The target is a DUF1801 domain-containing protein from Actinomycetes.

Target sequence: MDAHEYVAAVPETHRALFERVDRLLREGRDDLETDLSYGILRYRRPGPARARRPALYLGVWEHGVSLYGWSADRDGGFGERHPDLLGGRGTLKLTQARAGEVPDEDLRALFAAALDGPQG

Starting minibinder: KKLKKKKKEEELEEELEFLLDIMDDMLEDYFKSGNFEEMVKALKEMLEALKEEGFIESEEEYEEVVKEFWKKFFEKLKKQ

Predicted complex (target, then binder):
Amino acid sequence: MDAHEYVAAVPETHRALFERVDRLLREGRDDLETDLSYGILRYRRPGPARARRPALYLGVWEHGVSLYGWSADRDGGFGERHPDLLGGRGTLKLTQARAGEVPDEDLRALFAAALDGPQG
Amino acid sequence: KKLKKKKKEEELEEELEFLLDIMDDMLEDYFKSGNFEEMVKALKEMLEALKEEGFIESEEEYEEVVKEFWKKFFEKLKKQ
Repeated sequence: MDAHEYVAAVPETHRALFERVDRLLREGRDDLETDLSYGILRYRRPGPARARRPALYLGVWEHGVSLYGWSADRDGGFGERHPDLLGGRGTLKLTQARAGEVPDEDLRALFAAALDGPQG
Repeated sequence: KKLKKKKKEEELEEELEFLLDIMDDMLEDYFKSGNFEEMVKALKEMLEALKEEGFIESEEEYEEVVKEFWKKFFEKLKKQ
């Protein structure tokens, strides 16, 4: 399975939510690389194939979508604004019921902090 | 030198802990999905990636990471 096949298999019940998150990840990052890693989608800024690069992972599950790979220390203030949407340590869990509570601007800030800054 | 080596070790340890946190969160979602075959495949890929990226340099380190990961994972299962 590749990333295209994963996207094609996203259930209709979560299609709109997935497409919103995918769109916001790609906003301002026309060259964002997407592939399948660990059986789910991985989004990375362009870079050498062998370099460690900032990455975000997006999985589509029964509850909705989960976004992994970001840090509370570098989240653009997301955890303070939406503490109830956090799963484990640095996991965002979005359900259809709760997705409307999150402005696009808050997701944009999270993605910028996770993808556009140096890992350090 | 010694300061530079210590900073590099701290950065690698932090990156390993970060990657282990990602692994833990993803595998919990796999577990809840009931896709246990895919969960095992994902875990194997994660561990191979850690080894390939240089976070695990010896067989002893590999065995230690795997042992601690499963211990924590099963402890979480008991609490759920």

Every structure and outcome here reflects a computed picture of the interface, and none comes from an experiment.

Under K32P, predicted affinity for the target drops sharply. In the starting design, which serves as the first parent, Lys32 on helix 1 sits near the target's Lys93. Proline removes this pairing of like charges, but it cannot donate a backbone hydrogen bond and probably distorts the helix. The mutant has no reliably modelled binding position.

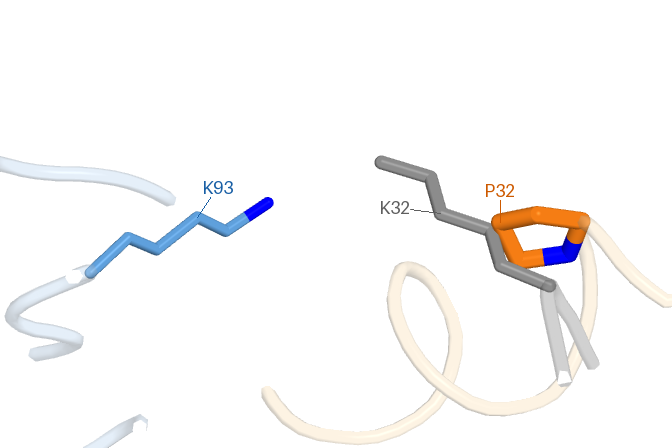
K32P beside target Lys93, with the old side chain in gray, the new one in orange and the target in blue. Throughout, dashed lines are the polar contacts of just the one model drawn; the text follows the consensus of the predictions, so the two can differ.

E14D+I22T+D25Y+E45P probably leaves the binder holding the target far less tightly, going by the prediction. In the parent, Glu14 makes no lasting contact, Ile22 rests on target Gly69, and Asp25 lies against target Tyr68 while hydrogen bonding to Thr91. Binder Glu45 bonds to the backbone of target Tyr38. The mutant cannot be placed with confidence; a proline in helix 2 and a bulky ring at position 25 are both plausible causes.

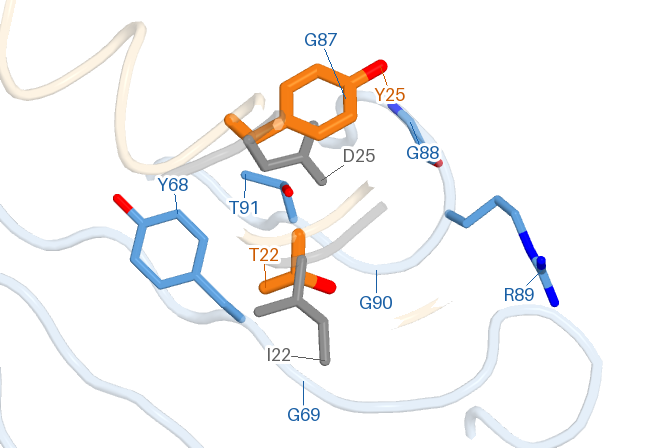
D25Y and I22T, with target Tyr68, Gly69 and the stretch from Gly87 to Thr91.

Grafting L19D+M26I+S33D onto the parent improves its predicted grip. All three mutations lie on helix 1. Asp19 forms a salt bridge with target Arg52, where leucine had no stable partner. Ile26 keeps methionine's contacts with target Ile40 and Tyr68 but gives up its packing against Tyr38 and Tyr57. Asp33 stays against target Trp61 and adds a hydrogen bond to the backbone of Glu62, despite their like charges. The new polar contacts may help, though no mutation can be credited alone. This mutant becomes the parent.

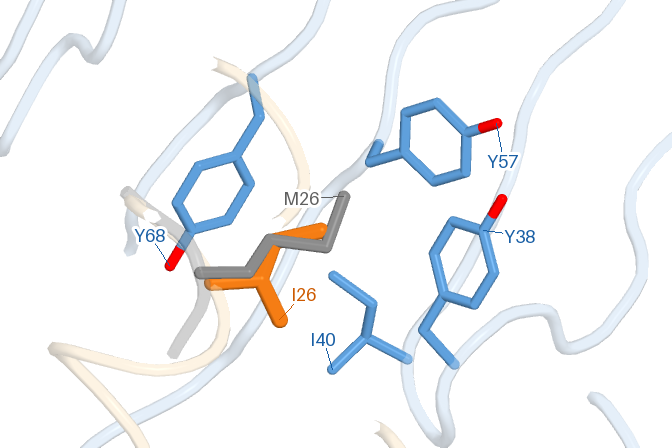
M26I among target Tyr38, Ile40, Tyr57 and Tyr68.

Under E15D+M23I+E60K, computed affinity goes down. Ile23 settles against target Tyr38, which methionine only grazed, but the shorter Asp15 loses glutamate's contact with target Arg52. Position 60, on helix 3, stays out of the interface. Elsewhere, binder Phe18 slips off target Gly69 and Trp70, and binder Asp25 no longer packs against Thr91. These losses may outweigh the added packing around Tyr38.

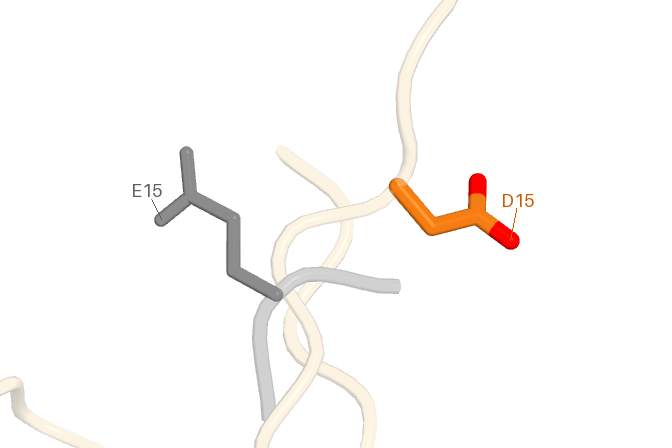
E15D, with the parent overlaid on the mutant's pose and no target residue near enough to draw.

E15D+D19E+K32E is expected to leave the binder attached about as tightly as before. Asp15 now makes a salt bridge to target Arg52, while Glu19 trades that partner for a hydrogen bond to target Tyr38. Glu32 turns the like-charge pairing with target Lys93 into a salt bridge. The contacts look attractive, yet exposed ion pairs often gain little over contact with water, which may explain the draw. The parent is kept.

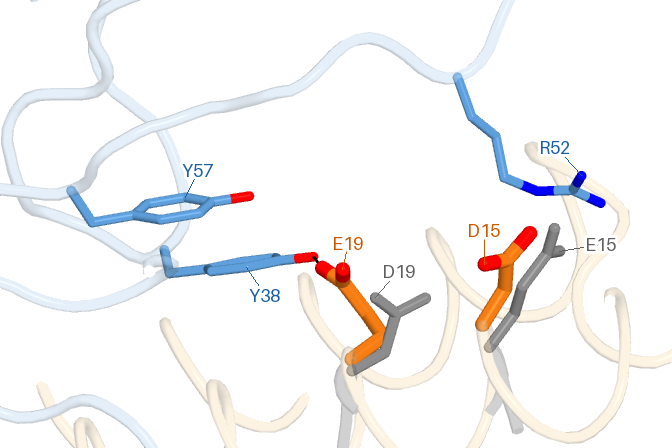
D19E and E15D, with target Tyr38, Arg52 and Tyr57.

Adding E53Y to the parent greatly loosens its modelled grip. Glu53 lies in a binder loop and has no regular contact with the target, and the mutant yields no trustworthy complex. The contacts do not explain this loss.

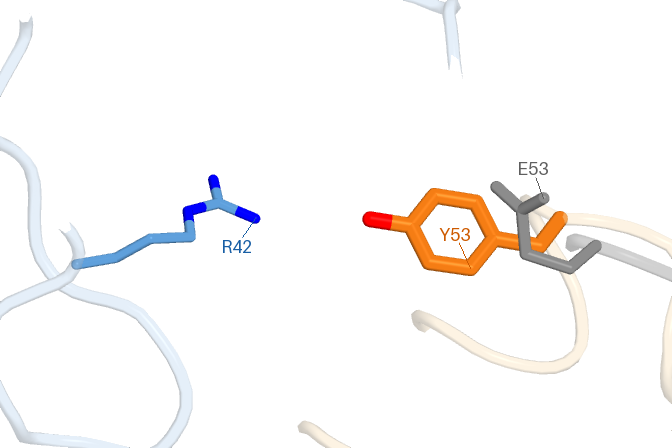
E53Y near target Arg42, with the mutant overlaid on the parent's pose.

Under E15Y+Y30F+K32I+A42G, predicted affinity falls steeply. The parent's Tyr30 leans on target Trp61 and hydrogen bonds to the backbone of Tyr38, a bond that phenylalanine has no hydroxyl to make. Glycine at binder position 42 removes a methyl group from against target Tyr38 and may weaken helix 2. The other two mutations remove charges near target Arg52 and Lys93. With no dependable structure for the mutant, the blame cannot be divided.

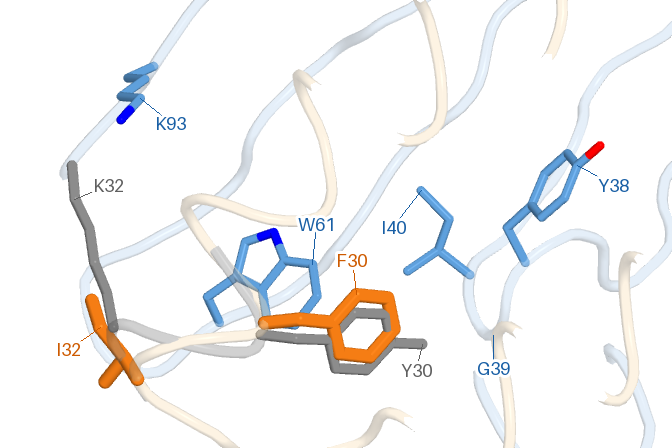
Y30F and K32I, with target Tyr38, Gly39, Ile40, Trp61 and Lys93.

I26F is predicted to leave the binder far more weakly bound. Ile26 nestles against target Ile40 and Tyr68, and with phenylalanine there no convincing binding position emerges. Since both methionine and isoleucine fit, the likely problem is the size and rigidity of the ring. A hydrophobic patch can still be selective about shape.

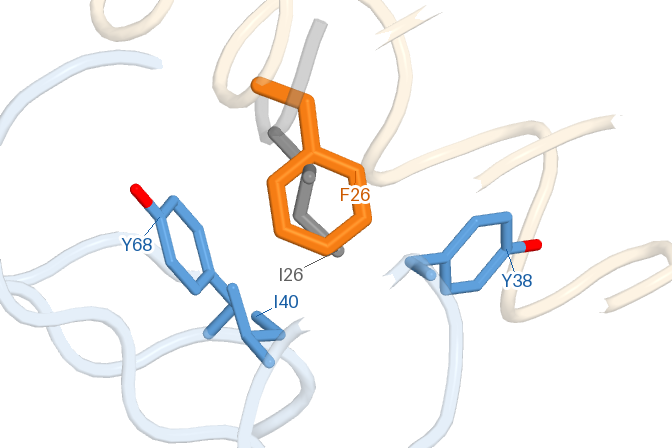
I26F beside target Tyr38, Ile40 and Tyr68.

Grafting F18V+M46W+A49S onto the parent weakens its computed hold. Phe18 spreads across target Gly69, Trp70 and Ser71, whereas Val18 touches Arg52 instead. On helix 2, Trp46 keeps the contact with target Tyr38, and Ser49 loses alanine's faint one. The binder shifts, breaking the salt bridges from its Asp19 to target Arg52 and from its Asp21 to target Arg89. Loss of the ring at position 18 is a reasonable suspect, though this mutant does not isolate it.

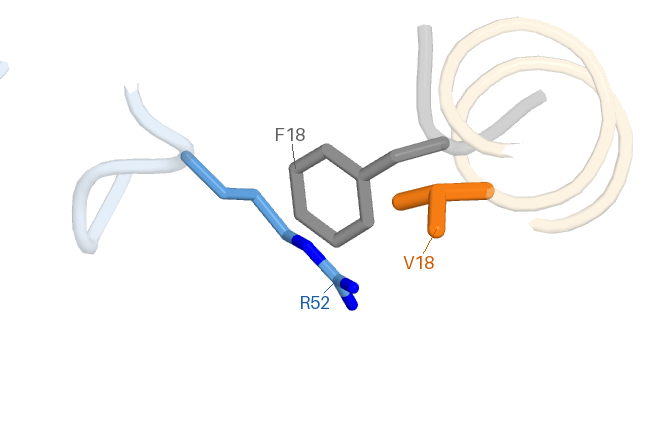
F18V and target Arg52, with the parent overlaid on the mutant's pose.

Under I22Q+D25Q+D33I+A42V, modelled affinity declines. Gln22 keeps the contact with target Gly69 but loses Tyr57. Gln25 still lies against target Tyr68 and Thr91 and reaches Gly87, but lacks aspartate's hydrogen bond to Thr91. Ile33 likewise keeps target Trp61 while losing the bond to the Glu62 backbone, and Val42 touches target Tyr38 as alanine did. The lost hydrogen bonds may matter, although others form elsewhere.

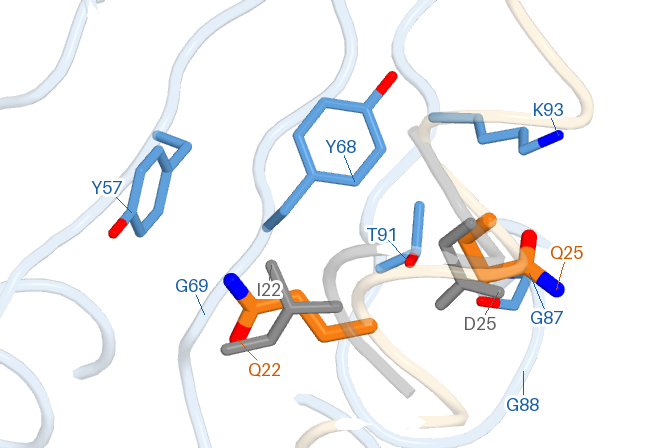
D25Q and I22Q, with target residues including Tyr57, Tyr68, Gly69, Gly87 and Thr91.

E45R probably leaves the binder less tightly bound, according to the prediction. Glu45 on helix 2 fits against target Ser37 and Tyr38 and hydrogen bonds to the Tyr38 backbone, while arginine only brushes Tyr38 and Gly39. This suggests that the site suits a hydrogen bond acceptor, a role that arginine's side chain cannot fill.

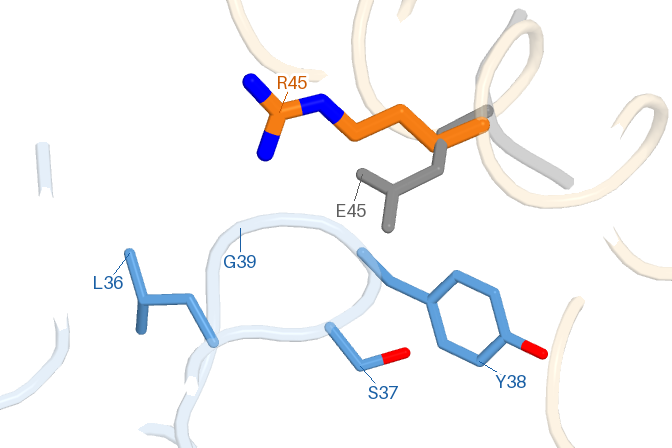
E45R beside target Leu36, Ser37, Tyr38 and Gly39.

Introducing F18I into the parent loosens its predicted grip by a wide margin. Isoleucine abandons the target loop from Gly69 to Ser71 and scarcely reaches Arg52. The binder again shifts, losing both the salt bridge from its Asp19 and the bond from its Glu45 to the target backbone. This single mutation shows that position 18 matters, and with the valine result it suggests that a branched aliphatic side chain cannot stand in for a flat ring.

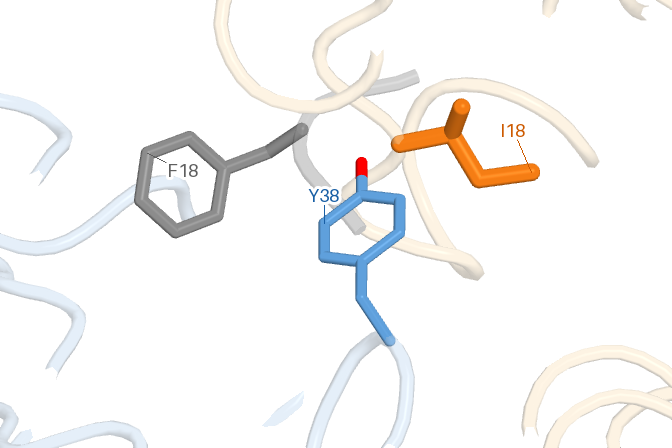
F18I and target Tyr38, with the parent overlaid on the mutant's pose.

Under E15D+F18H+M46F+E53Y, predicted affinity goes up. His18 gives up target Trp70 and Ser71, but keeps a ring against Gly69 and adds a hydrogen bond to its backbone. Phe46 takes over methionine's contact with target Tyr38. Target Arg52 gains a salt bridge from Asp15 and packing from the binder's Tyr53 and Phe55, while binder Glu52 pairs with target Arg50. E53Y was very damaging alone, so its effect evidently depends on the accompanying changes. All four mutations pass into the new parent.

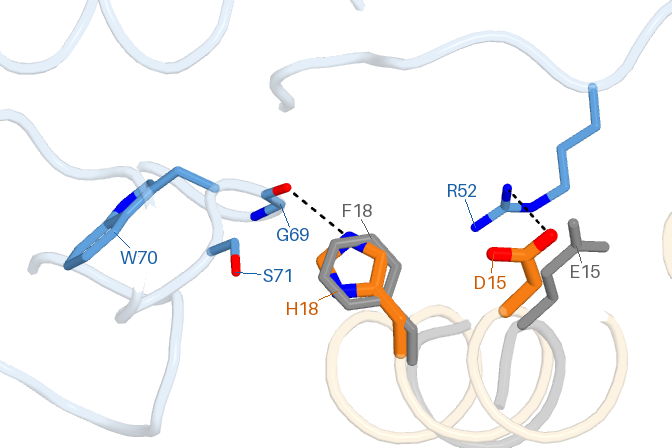
F18H and E15D, with target Arg52, Gly69, Trp70 and Ser71.

E52Q is expected to leave the binder holding on roughly as tightly. The binder's Glu52, on helix 2, loses its salt bridge with target Arg50, but glutamine lies against the same arginine and hydrogen bonds to its backbone. One interaction seems to substitute for the other, and the parent keeps its glutamate.

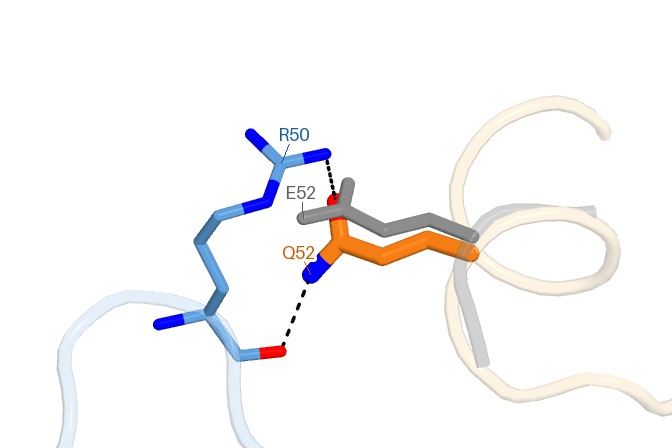
E52Q beside target Arg50.

Grafting D25V+E45W+F46W onto the parent severely weakens its computed grip. Val25 touches target Tyr68 and Arg89 but cannot hydrogen bond to Thr91. Trp45 covers target Tyr38 and Gly39 without glutamate's bonds to Ser37 and the Tyr38 backbone, and Trp46 remains on Tyr38. Binder His18 also lets go of target Gly69, and binder Asp19 loses its salt bridge. Extra hydrophobic contact appears to be a poor exchange for these polar anchors.

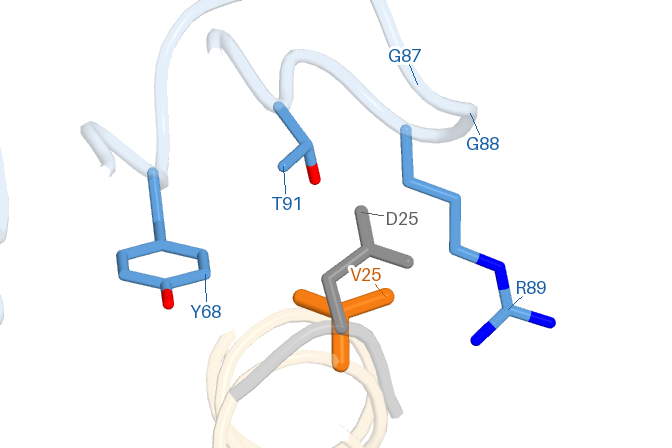
D25V, with target Tyr68, Gly87, Gly88, Arg89 and Thr91.

Under F55S, modelled affinity rises. Phe55, in a binder loop, rests against target Arg52, whereas serine makes no persistent contact. Binder Glu45 also loses touch with target Ser37, and the salt bridge from binder Glu52 to target Arg50 disappears. Contacts are only lost, so they do not account for the gain; a small polar residue may simply suit the loop better. The mutation is kept.

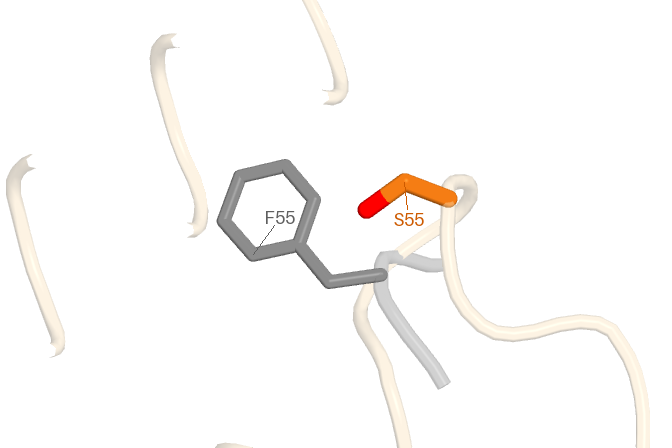
F55S, with the parent overlaid on the mutant's pose and no target residue near enough to draw.

The best design overall therefore carries E15D+F18H+L19D+M26I+S33D+M46F+E53Y+F55S. It is predicted to bind far better than the starting design, and its interface is modelled with confidence.

Final sequence: KKLKKKKKEEELEEDLEHDLDIMDDILEDYFKDGNFEEMVKALKEFLEALKEYGSIESEEEYEEVVKEFWKKFFEKLKKQ

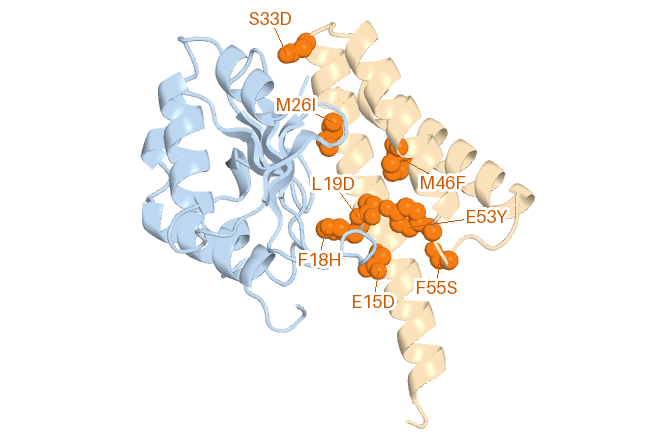
The final complex, with the target in pale blue, the binder in pale orange and the side chains that differ from the start as orange spheres.

The predictions favor a binder whose first helix carries most of the interface, with modest hydrophobic side chains set among polar anchors. Ile22 covers target Tyr57 and Gly69, and Ile26 covers target Ile40 and Tyr68. Binder position 18 does best with a flat ring against target Gly69, either phenylalanine or a hydrogen-bonding histidine. Acids at binder positions 15 and 19 engage target Arg52, while Asp25 bonds to target Thr91 and Asp33 to the backbone of target Glu62. Binder Tyr30 links target Trp61 with the Tyr38 backbone. Binder Asp29 ties together target Ser66, Tyr68 and Lys93, although no mutant tests it.

On helix 2, the favored designs surround target Tyr38 with alanine at position 42, methionine or phenylalanine at 46, and a glutamate at 45 that bonds to its backbone. In the loop that follows, serine is preferred to phenylalanine at position 55, at least alongside Tyr53.

The predictions argue most directly against proline at binder position 32, isoleucine at 18, phenylalanine at 26 and arginine at 45. Replacing Asp25 or placing tryptophan at 46 also fares poorly, though only tested alongside other mutations. An added contact need not improve a design, and a mutation such as E53Y is best judged in the sequence that will carry it.